Interviewer: The target is a DUF2187 domain-containing protein from Ligilactobacillus: MDLRPYWGKNVIVTDVDNIIYRGFVTAVTIPGDSDDNCYEIDLIRTKQYRDGYFTLTEYEIKSIELDPDKEDLCESK

The starting antibody Fv is: VH: QVQLQESGPGLVKPSETLSLTCTVSGYSISGGYNWNWIRQPFGKGLEWMGYIDGNSNTVFNPSLKNRVTISRDTSKNQFSLKLSSVTAADTAVYYCARESKSGVIVYWGQGTTVTVSS VL: DIQMTQSPSSLSASVGDRVTITCRASQDIGVYLNWYQQKPGKAPKLLIYYADDLYSGVPSRFSGSGSGTDYTFTISSLQPEDIATYFCQQHYSSRRTFGGGTKLEIK

Co-folded model of the target and the binder:
């Protein structure tokens, strides 16, 4: 699953357990750069956060879509 | 699809060790989730016993002190519970469960009843 | 340990009634609270996660609210199939704890 189009976007992710994550994609890791050799996204501004980032790998993601209720924010944020 | 199934003896004598195994299908237990044991005495509430994660790190309920051991066998895709020195108070339904990285439990086993009796 | 005080311990209500169940945490647990339904002889089922998110396939008459220390679970219009025991569970701490449960019966 190519996750690069979601970089810098507010998204709604449904995981393989049908759990919903809403956040901003601050980073996309490509398979050559990840520990699991797969795409990864780092989300910020999620409800689930206790720290700065929440990471999902491509095999944890069932679906991902742009969040229609959010405007894109600057990457520096 | 992820499925969990408990197995083990339904009857254990006092002072012996209760031993249960959870067989997982549809997902590798090395996959980074928390693999839980939760029990429920008949007619009572749920008591979390502990979990083992995908790296074999364990966390246990302190009220069970040193009686609980949780281990895994990745070659069989199983994780196991041992509860030592059992008494009648340990009679319960025992569930295995998968907790997501977000701390949510979606997949539960069917439960297995263990009776501690002479 | 984080103690979860769930009330009431049992409740009788009529079909169509609004039902409210509460959990109070012994410390601030933020949004890290789940609600489960357990029917007799069955494993628990997830209904609500992160205090107020409805799990996939759960009827919309179920809802949750709260943050910090006080949490509420609501059934807007009780149905006969809602006879069950309901549990809250915190996951703020790595050492998970459940509320004592609320046994819901239909009059």
């Amino acid at each position: 699953m190519d996750l690069r189009p979601y970089w810098g976007k507010n998204v709604i992710v449904t995981d393989v357990d049908n759990i919903i994550y809403r956040g901003f994609v601050t980073a996309v890791t490509i398979p050559g750069d990840s520990d699991d050799n797969c795409y990864e996204i780092d989300l910020i501004r999620t409800k689930q956060y206790r720290d700065g980032y929440f990471t999902l790998t491509e095999y944890e993601i069932k679906s991902i879509e742009l969040d229609p209720d959010k405007e894109d924010l600057c990457e520096s944020k | 699809q992820v499925q969990l199934q408990e197995s083990g003896p339904g009857l254990v004598k006092p002072s012996e060790t209760l031993s249960l195994t959870c067989t997982v299908s549809g997902y590798s237990i090395s996959g980074g989730y928390n693999w839980n044991w939760i029990r429920q005495p008949f007619g009572k509430g749920l008591e979390w016993m502990g979990y083992i994660d995908g790296n074999s790190n364990t966390v246990f309920n302190p009220s069970l002190k040193n009686r609980v051991t949780i281990s895994r066998d990745t070659s069989k895709n199983q994780f196991s519970l041992k509860l030592s020195s059992v008494t009648a108070a340990d009679t319960a339904v025992y569930y295995c469960a998968r907790e997501s990285k977000s701390g949510v439990i979606v997949y539960w086993g069917q439960g297995t009843t263990v009776t501690v009796s002479s | 340990d984080i103690q979860m005080t769930q009330s009431p311990s049992s409740l009788s209500a009529s079909v169509g009634d609004r039902v409210t169940i509460t959990c109070r945490a012994s410390q601030d647990i933020g949004v890290y609270l789940n609600w489960y339904q357990q029917k007799p002889g069955k494993a628990p089922k997830l209904l609500i996660y992160y205090a107020d998110d409805l799990y996939s396939g759960v009827p919309s008459r179920f809802s949750g609210s709260g943050s910090g220390t006080d949490y509420t679970f609501t059934i807007s219009s009780l149905q006969p199939e809602d006879i069950a025991t309901y549990f809250c569970q915190q996951h703020y701490s790595s050492r998970r704890t459940f509320g004592g449960g609320t046994k819901l019966e239909i009059k």

All structures and changes in binding discussed here are computed predictions rather than measurements.

Numbering each chain sequentially, what does light Tyr49 to Asn do?

Designer: It is predicted to improve binding and becomes the baseline. This framework tyrosine rests against target Ile19 and hydrogen-bonds to the Ile20 backbone, whereas asparagine only grazes Ile19. Meanwhile, heavy Tyr107 gains packing and a hydrogen bond with target Asp17, which may outweigh the losses.

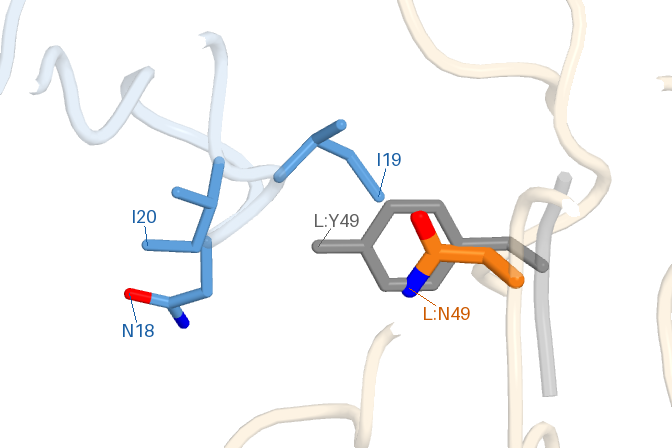
Light Tyr49 to Asn, with the old side chain gray, the new one orange, and target Asn18, Ile19 and Ile20 blue. In every panel, a dashed line is a polar contact in that particular model; the text counts only contacts that most of the models share.

Interviewer: What about heavy Gly31 to Leu, in CDR-H1?

Designer: Predicted binding is greatly reduced. Neither residue keeps contact with the target, so the effect seems indirect, perhaps through the lost hydrogen bond between heavy Tyr107 and target Asp17.

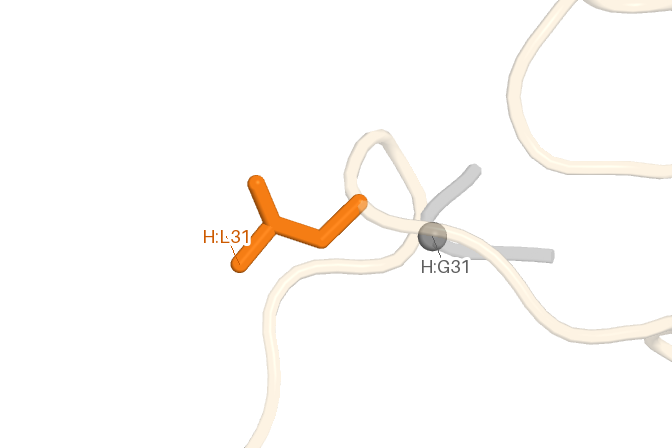
Heavy Gly31 to Leu, with no target residue near enough to draw.

Interviewer: And heavy Ser100 to Pro with light Tyr32 to Leu?

Designer: That mutant scores below the baseline. Proline loosens the CDR-H3 contact with target Asp17, and leucine trades a hydrogen bond to the target's Gln48 backbone for packing against its Tyr49. Heavy Lys101 also loses its bond to the backbone of target Thr55. Either replacement could be responsible.

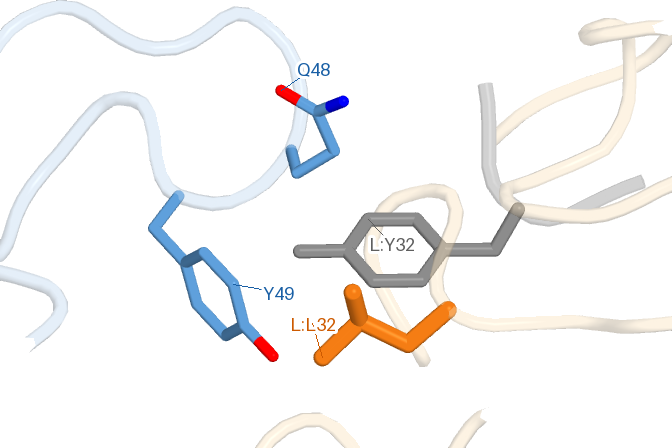
Light Tyr32 to Leu beside target Gln48 and Tyr49.

Interviewer: How does heavy Tyr33 to His fare with heavy Val104 to Tyr?

Designer: The pair is predicted to impair binding severely. Originally, Tyr33 brushes target Val16 and Asp17, and Val104 brushes target Ile19. The mutant cannot be placed reliably on the target, so its contacts offer no explanation.

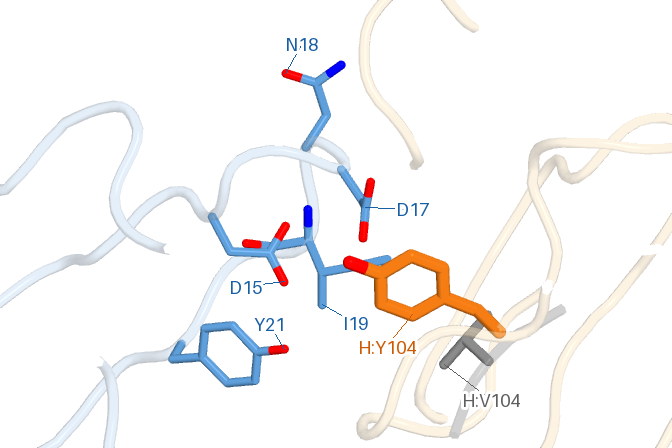
Heavy Val104 to Tyr, overlaid on the earlier pose, near target Asp17, Ile19 and Tyr21.

Interviewer: What happens with heavy Trp35 to Ile?

Designer: Predicted binding is improved, and this becomes the baseline. Neither side chain at this CDR-H1 position steadily touches the target, but heavy Ser102 gains contact with target Tyr49. The smaller residue may let CDR-H3 settle differently.

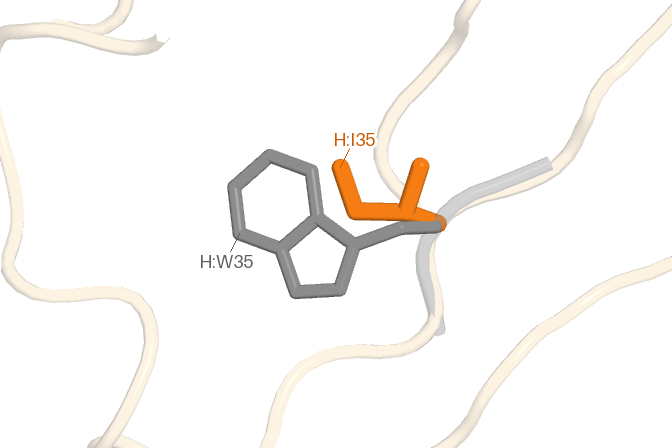
Heavy Trp35 to Ile, with no target residue within drawing range.

Interviewer: And heavy Glu99 to Thr, in CDR-H3?

Designer: It scores below the baseline. Glutamate has no stable target contact, and threonine only skims target Asp17. Light Val31 loses its packing against target Lys47, but these small changes do not clearly explain the result.

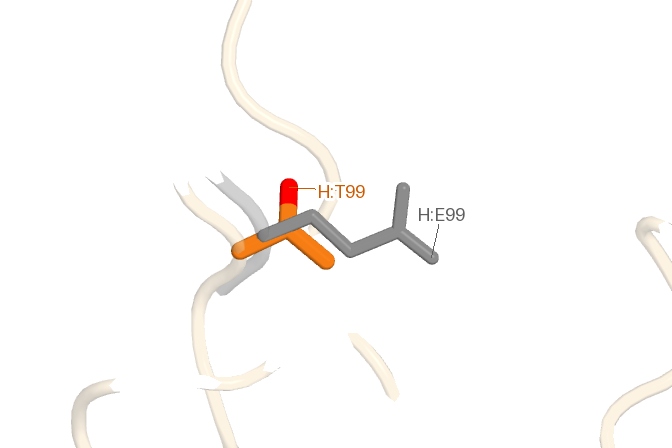
Heavy Glu99 to Thr, with no target residue close enough to show.

Interviewer: What about heavy Gly31 to Leu together with heavy Ser102 to Leu?

Designer: This mutant scores above the baseline, and both replacements carry forward. Serine hydrogen-bonds to target Tyr21 and touches target Tyr49; Leu102 lies against target Tyr21 and Phe54, aromatic rings that suit a nonpolar partner. Heavy Lys101 also gains contact with target Leu56. Leu31 still has no steady contact and fares poorly alone on an earlier baseline, so Leu102 is the likelier contributor, though it is never tested alone.

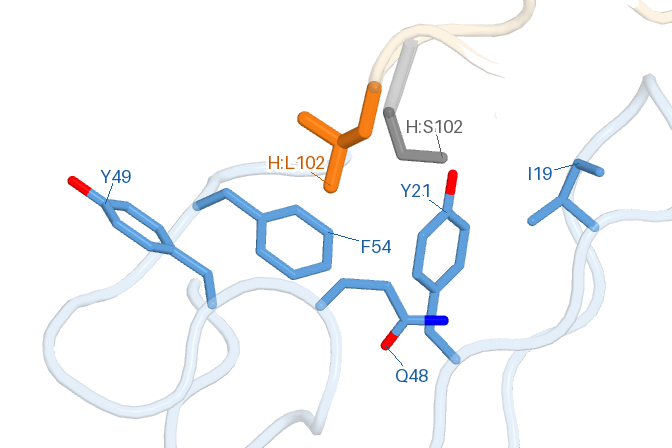
Heavy Ser102 to Leu among target Tyr21, Tyr49 and Phe54.

Interviewer: How about heavy Tyr33 to Lys with light Val31 to Glu?

Designer: Predicted binding is reduced. Glancing contacts give way to salt bridges, heavy Lys33 with target Glu60 and light Glu31 with target Arg50. Those may not repay the cost of drawing charges out of water, but the contacts alone do not explain the drop.

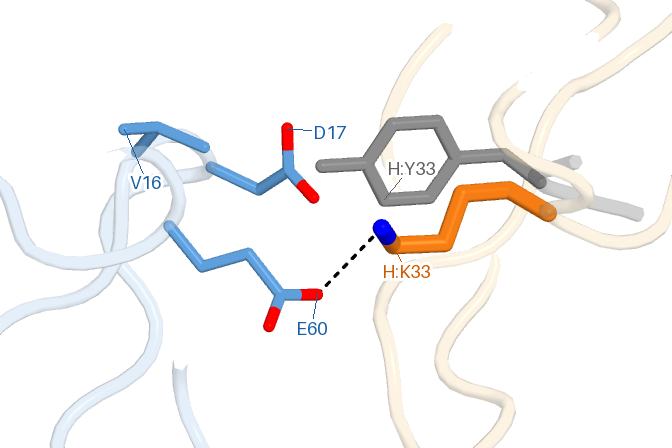
Heavy Tyr33 to Lys near target Val16, Asp17 and Glu60.

Interviewer: And heavy Tyr107 to Lys with light Ser56 to Arg?

Designer: Together they are predicted to impair binding. Lysine loses the tyrosine's packing and hydrogen bond with target Asp17. Arginine keeps the serine's contact with target Asn18 but brings positive charge near target Lys62. Both changes could contribute.

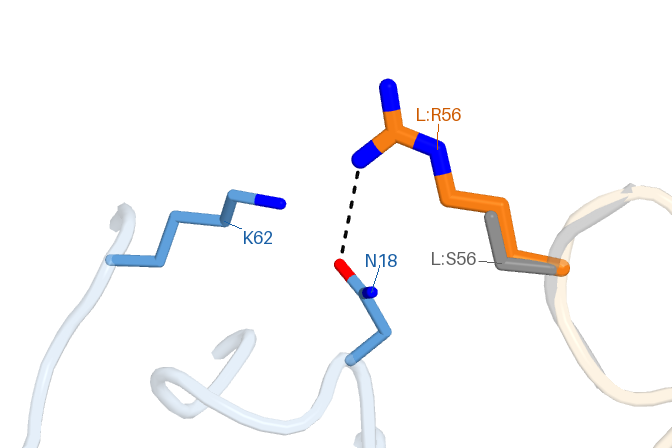
Light Ser56 to Arg beside target Asn18 and Lys62.

Interviewer: What does heavy Ile29 to Leu do?

Designer: Predicted binding is essentially unchanged, so the baseline keeps isoleucine. Neither residue at this CDR-H1 position engages the target, and a new hydrogen bond from heavy Tyr33 to target Glu60 brings no evident benefit.

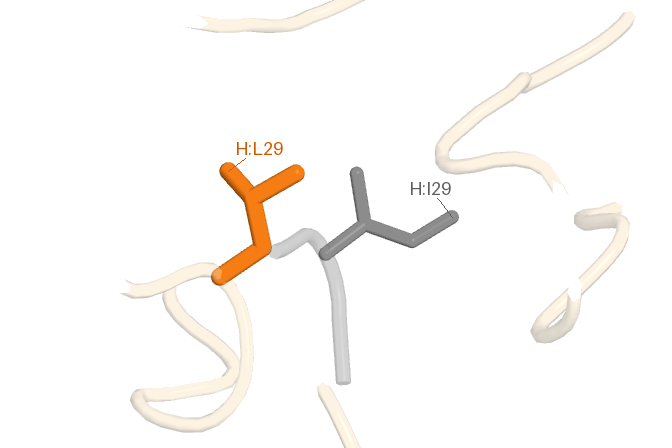
Heavy Ile29 to Leu, with no target residue near enough to appear.

Interviewer: What about heavy Val104 to Ile with heavy Tyr107 to Trp?

Designer: The mutant scores below the baseline. Isoleucine still meets target Ile19, and tryptophan still hydrogen-bonds to target Asp17, though without the tyrosine's packing. The larger side chains may fit less well, but their effects cannot be separated.

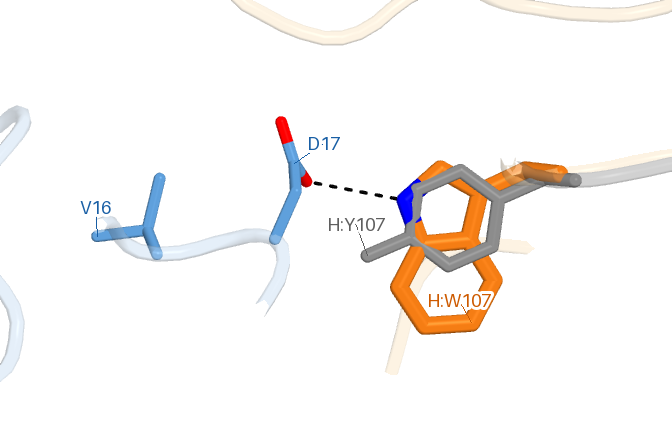
Heavy Tyr107 to Trp beside target Val16 and Asp17.

Interviewer: And light Tyr55 to Val, in CDR-L2?

Designer: Predicted binding is sharply reduced. Tyrosine hydrogen-bonds to the target's Asp17 backbone and lies across its Asn18 and Ile19. Valine keeps none of this, probably because it lacks both the reach and the hydroxyl.

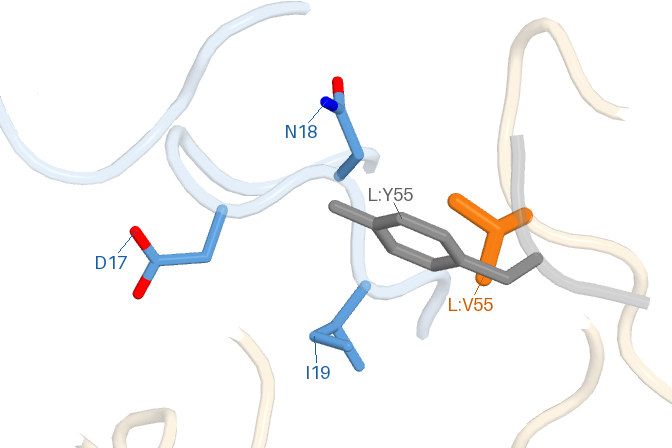
Light Tyr55 to Val facing target Asp17, Asn18 and Ile19.

Interviewer: How does heavy Arg98 to Thr fare with light Ser56 to Arg?

Designer: It scores far below the baseline. The pose shifts, and target Asp17 loses both its salt bridge with heavy Arg98 and its hydrogen bond with heavy Tyr107. Light position 56 also leaves target Asn18. Stripping partners from the aspartate is a plausible cause, although neither replacement is tested alone.

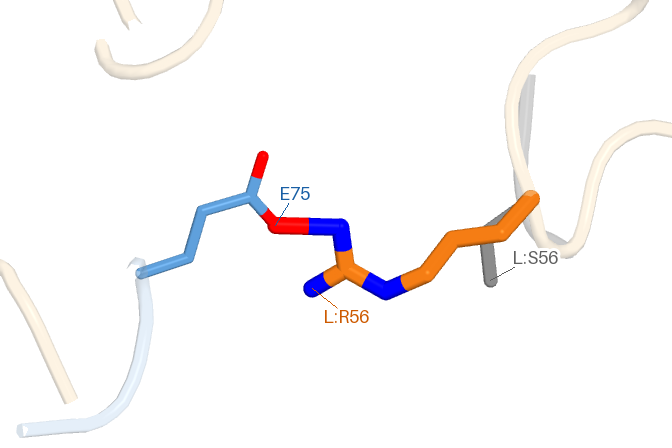
Light Ser56 to Arg near target Glu75, with the old binder overlaid on the new pose.

Interviewer: What happens with light Tyr55 to Thr?

Designer: It is predicted to impair binding. Threonine has a hydroxyl but, like valine, seems too short to keep the tyrosine's contacts. Light Asn49 gains packing against target Ile19, which may explain why the drop is smaller than with valine.

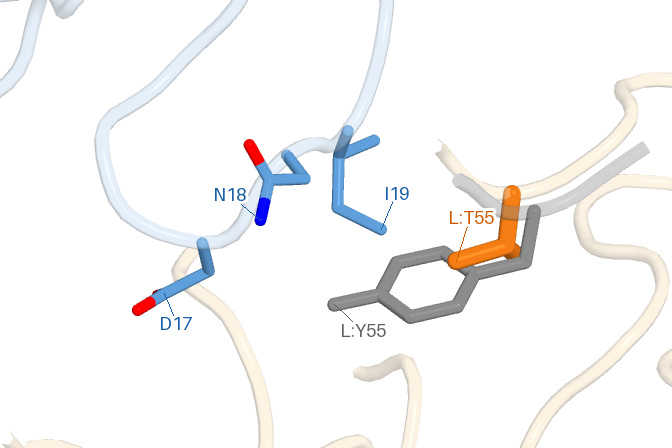
Light Tyr55 to Thr facing target Asp17, Asn18 and Ile19.

Interviewer: And light Tyr50 to Pro?

Designer: Predicted binding is greatly reduced. This CDR-L2 tyrosine touches target Ile19, Lys47 and Gln48, and its backbone hydrogen-bonds to that lysine. Proline loses the bond and the Ile19 contact, and heavy Val104 also leaves target Ile19. The small, rigid ring probably covers less surface and may distort the loop.

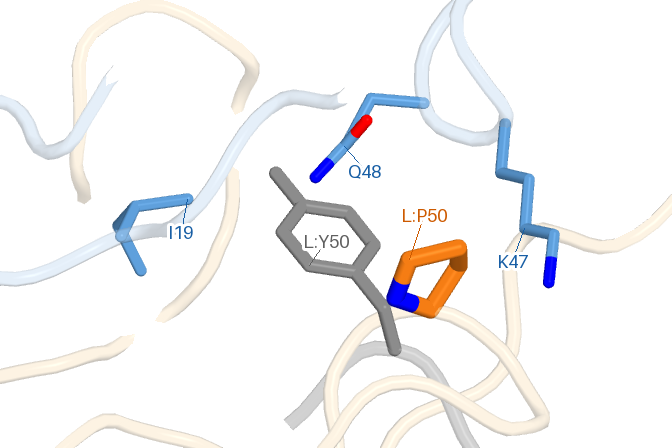
Light Tyr50 to Pro beside target Ile19, Lys47 and Gln48.

Interviewer: What about heavy Leu102 to Met with heavy Val104 to Tyr?

Designer: That mutant scores far below the baseline. The original residues cover target Tyr21, Phe54 and Ile19, while the mutant has no dependable pose. Both mutants carrying heavy Tyr104 share this problem, suggesting the ring is too bulky there, but each includes another replacement.

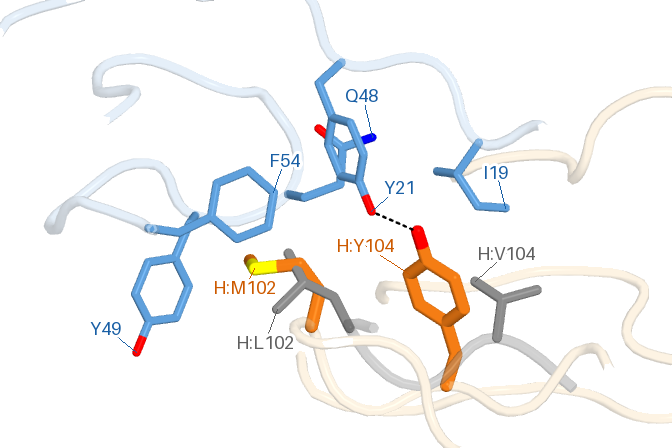
Heavy Leu102 to Met and Val104 to Tyr near target Ile19, Tyr21 and Phe54.

Interviewer: Which design comes out best overall?

Designer: The one combining light Tyr49 to Asn with heavy Gly31 to Leu, Trp35 to Ile and Ser102 to Leu. Its predicted binding is greatly improved over the start, and its interface is modelled with confidence: VH: QVQLQESGPGLVKPSETLSLTCTVSGYSISLGYNINWIRQPFGKGLEWMGYIDGNSNTVFNPSLKNRVTISRDTSKNQFSLKLSSVTAADTAVYYCARESKLGVIVYWGQGTTVTVSS VL: DIQMTQSPSSLSASVGDRVTITCRASQDIGVYLNWYQQKPGKAPKLLINYADDLYSGVPSRFSGSGSGTDYTFTISSLQPEDIATYFCQQHYSSRRTFGGGTKLEIK

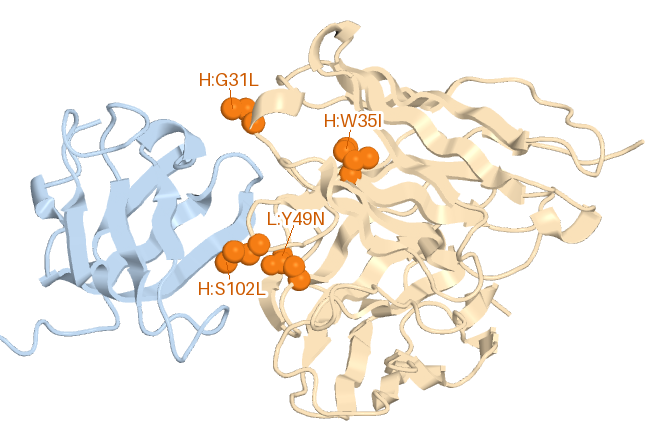
The final complex, with the target pale blue, the binder pale orange and the changed side chains as orange spheres.

Interviewer: What does this target want from a binder?

Designer: The predictions favor polar partners for target Asp17: a positive charge at heavy 98 and a hydrogen-bonding tyrosine at heavy 107. They favor aliphatic side chains on the neighboring strands, with heavy Leu102 against target Tyr21 and Phe54, and a compact heavy Val104 against target Ile19. Tyrosines at light 50 and 55 also cover that isoleucine.

The favored design keeps salt bridges from heavy Lys101 to target Glu60 and from light Asp52 and Asp53 to target Lys47, though no replacement tests them directly. Light Tyr32 retains its hydrogen bond to the target's Gln48 backbone.

The predictions argue against short side chains at light 55 and proline at light 50. Less certainly, they disfavor bulk at heavy 104, arginine at light 56, and adding charges merely because a salt bridge can form.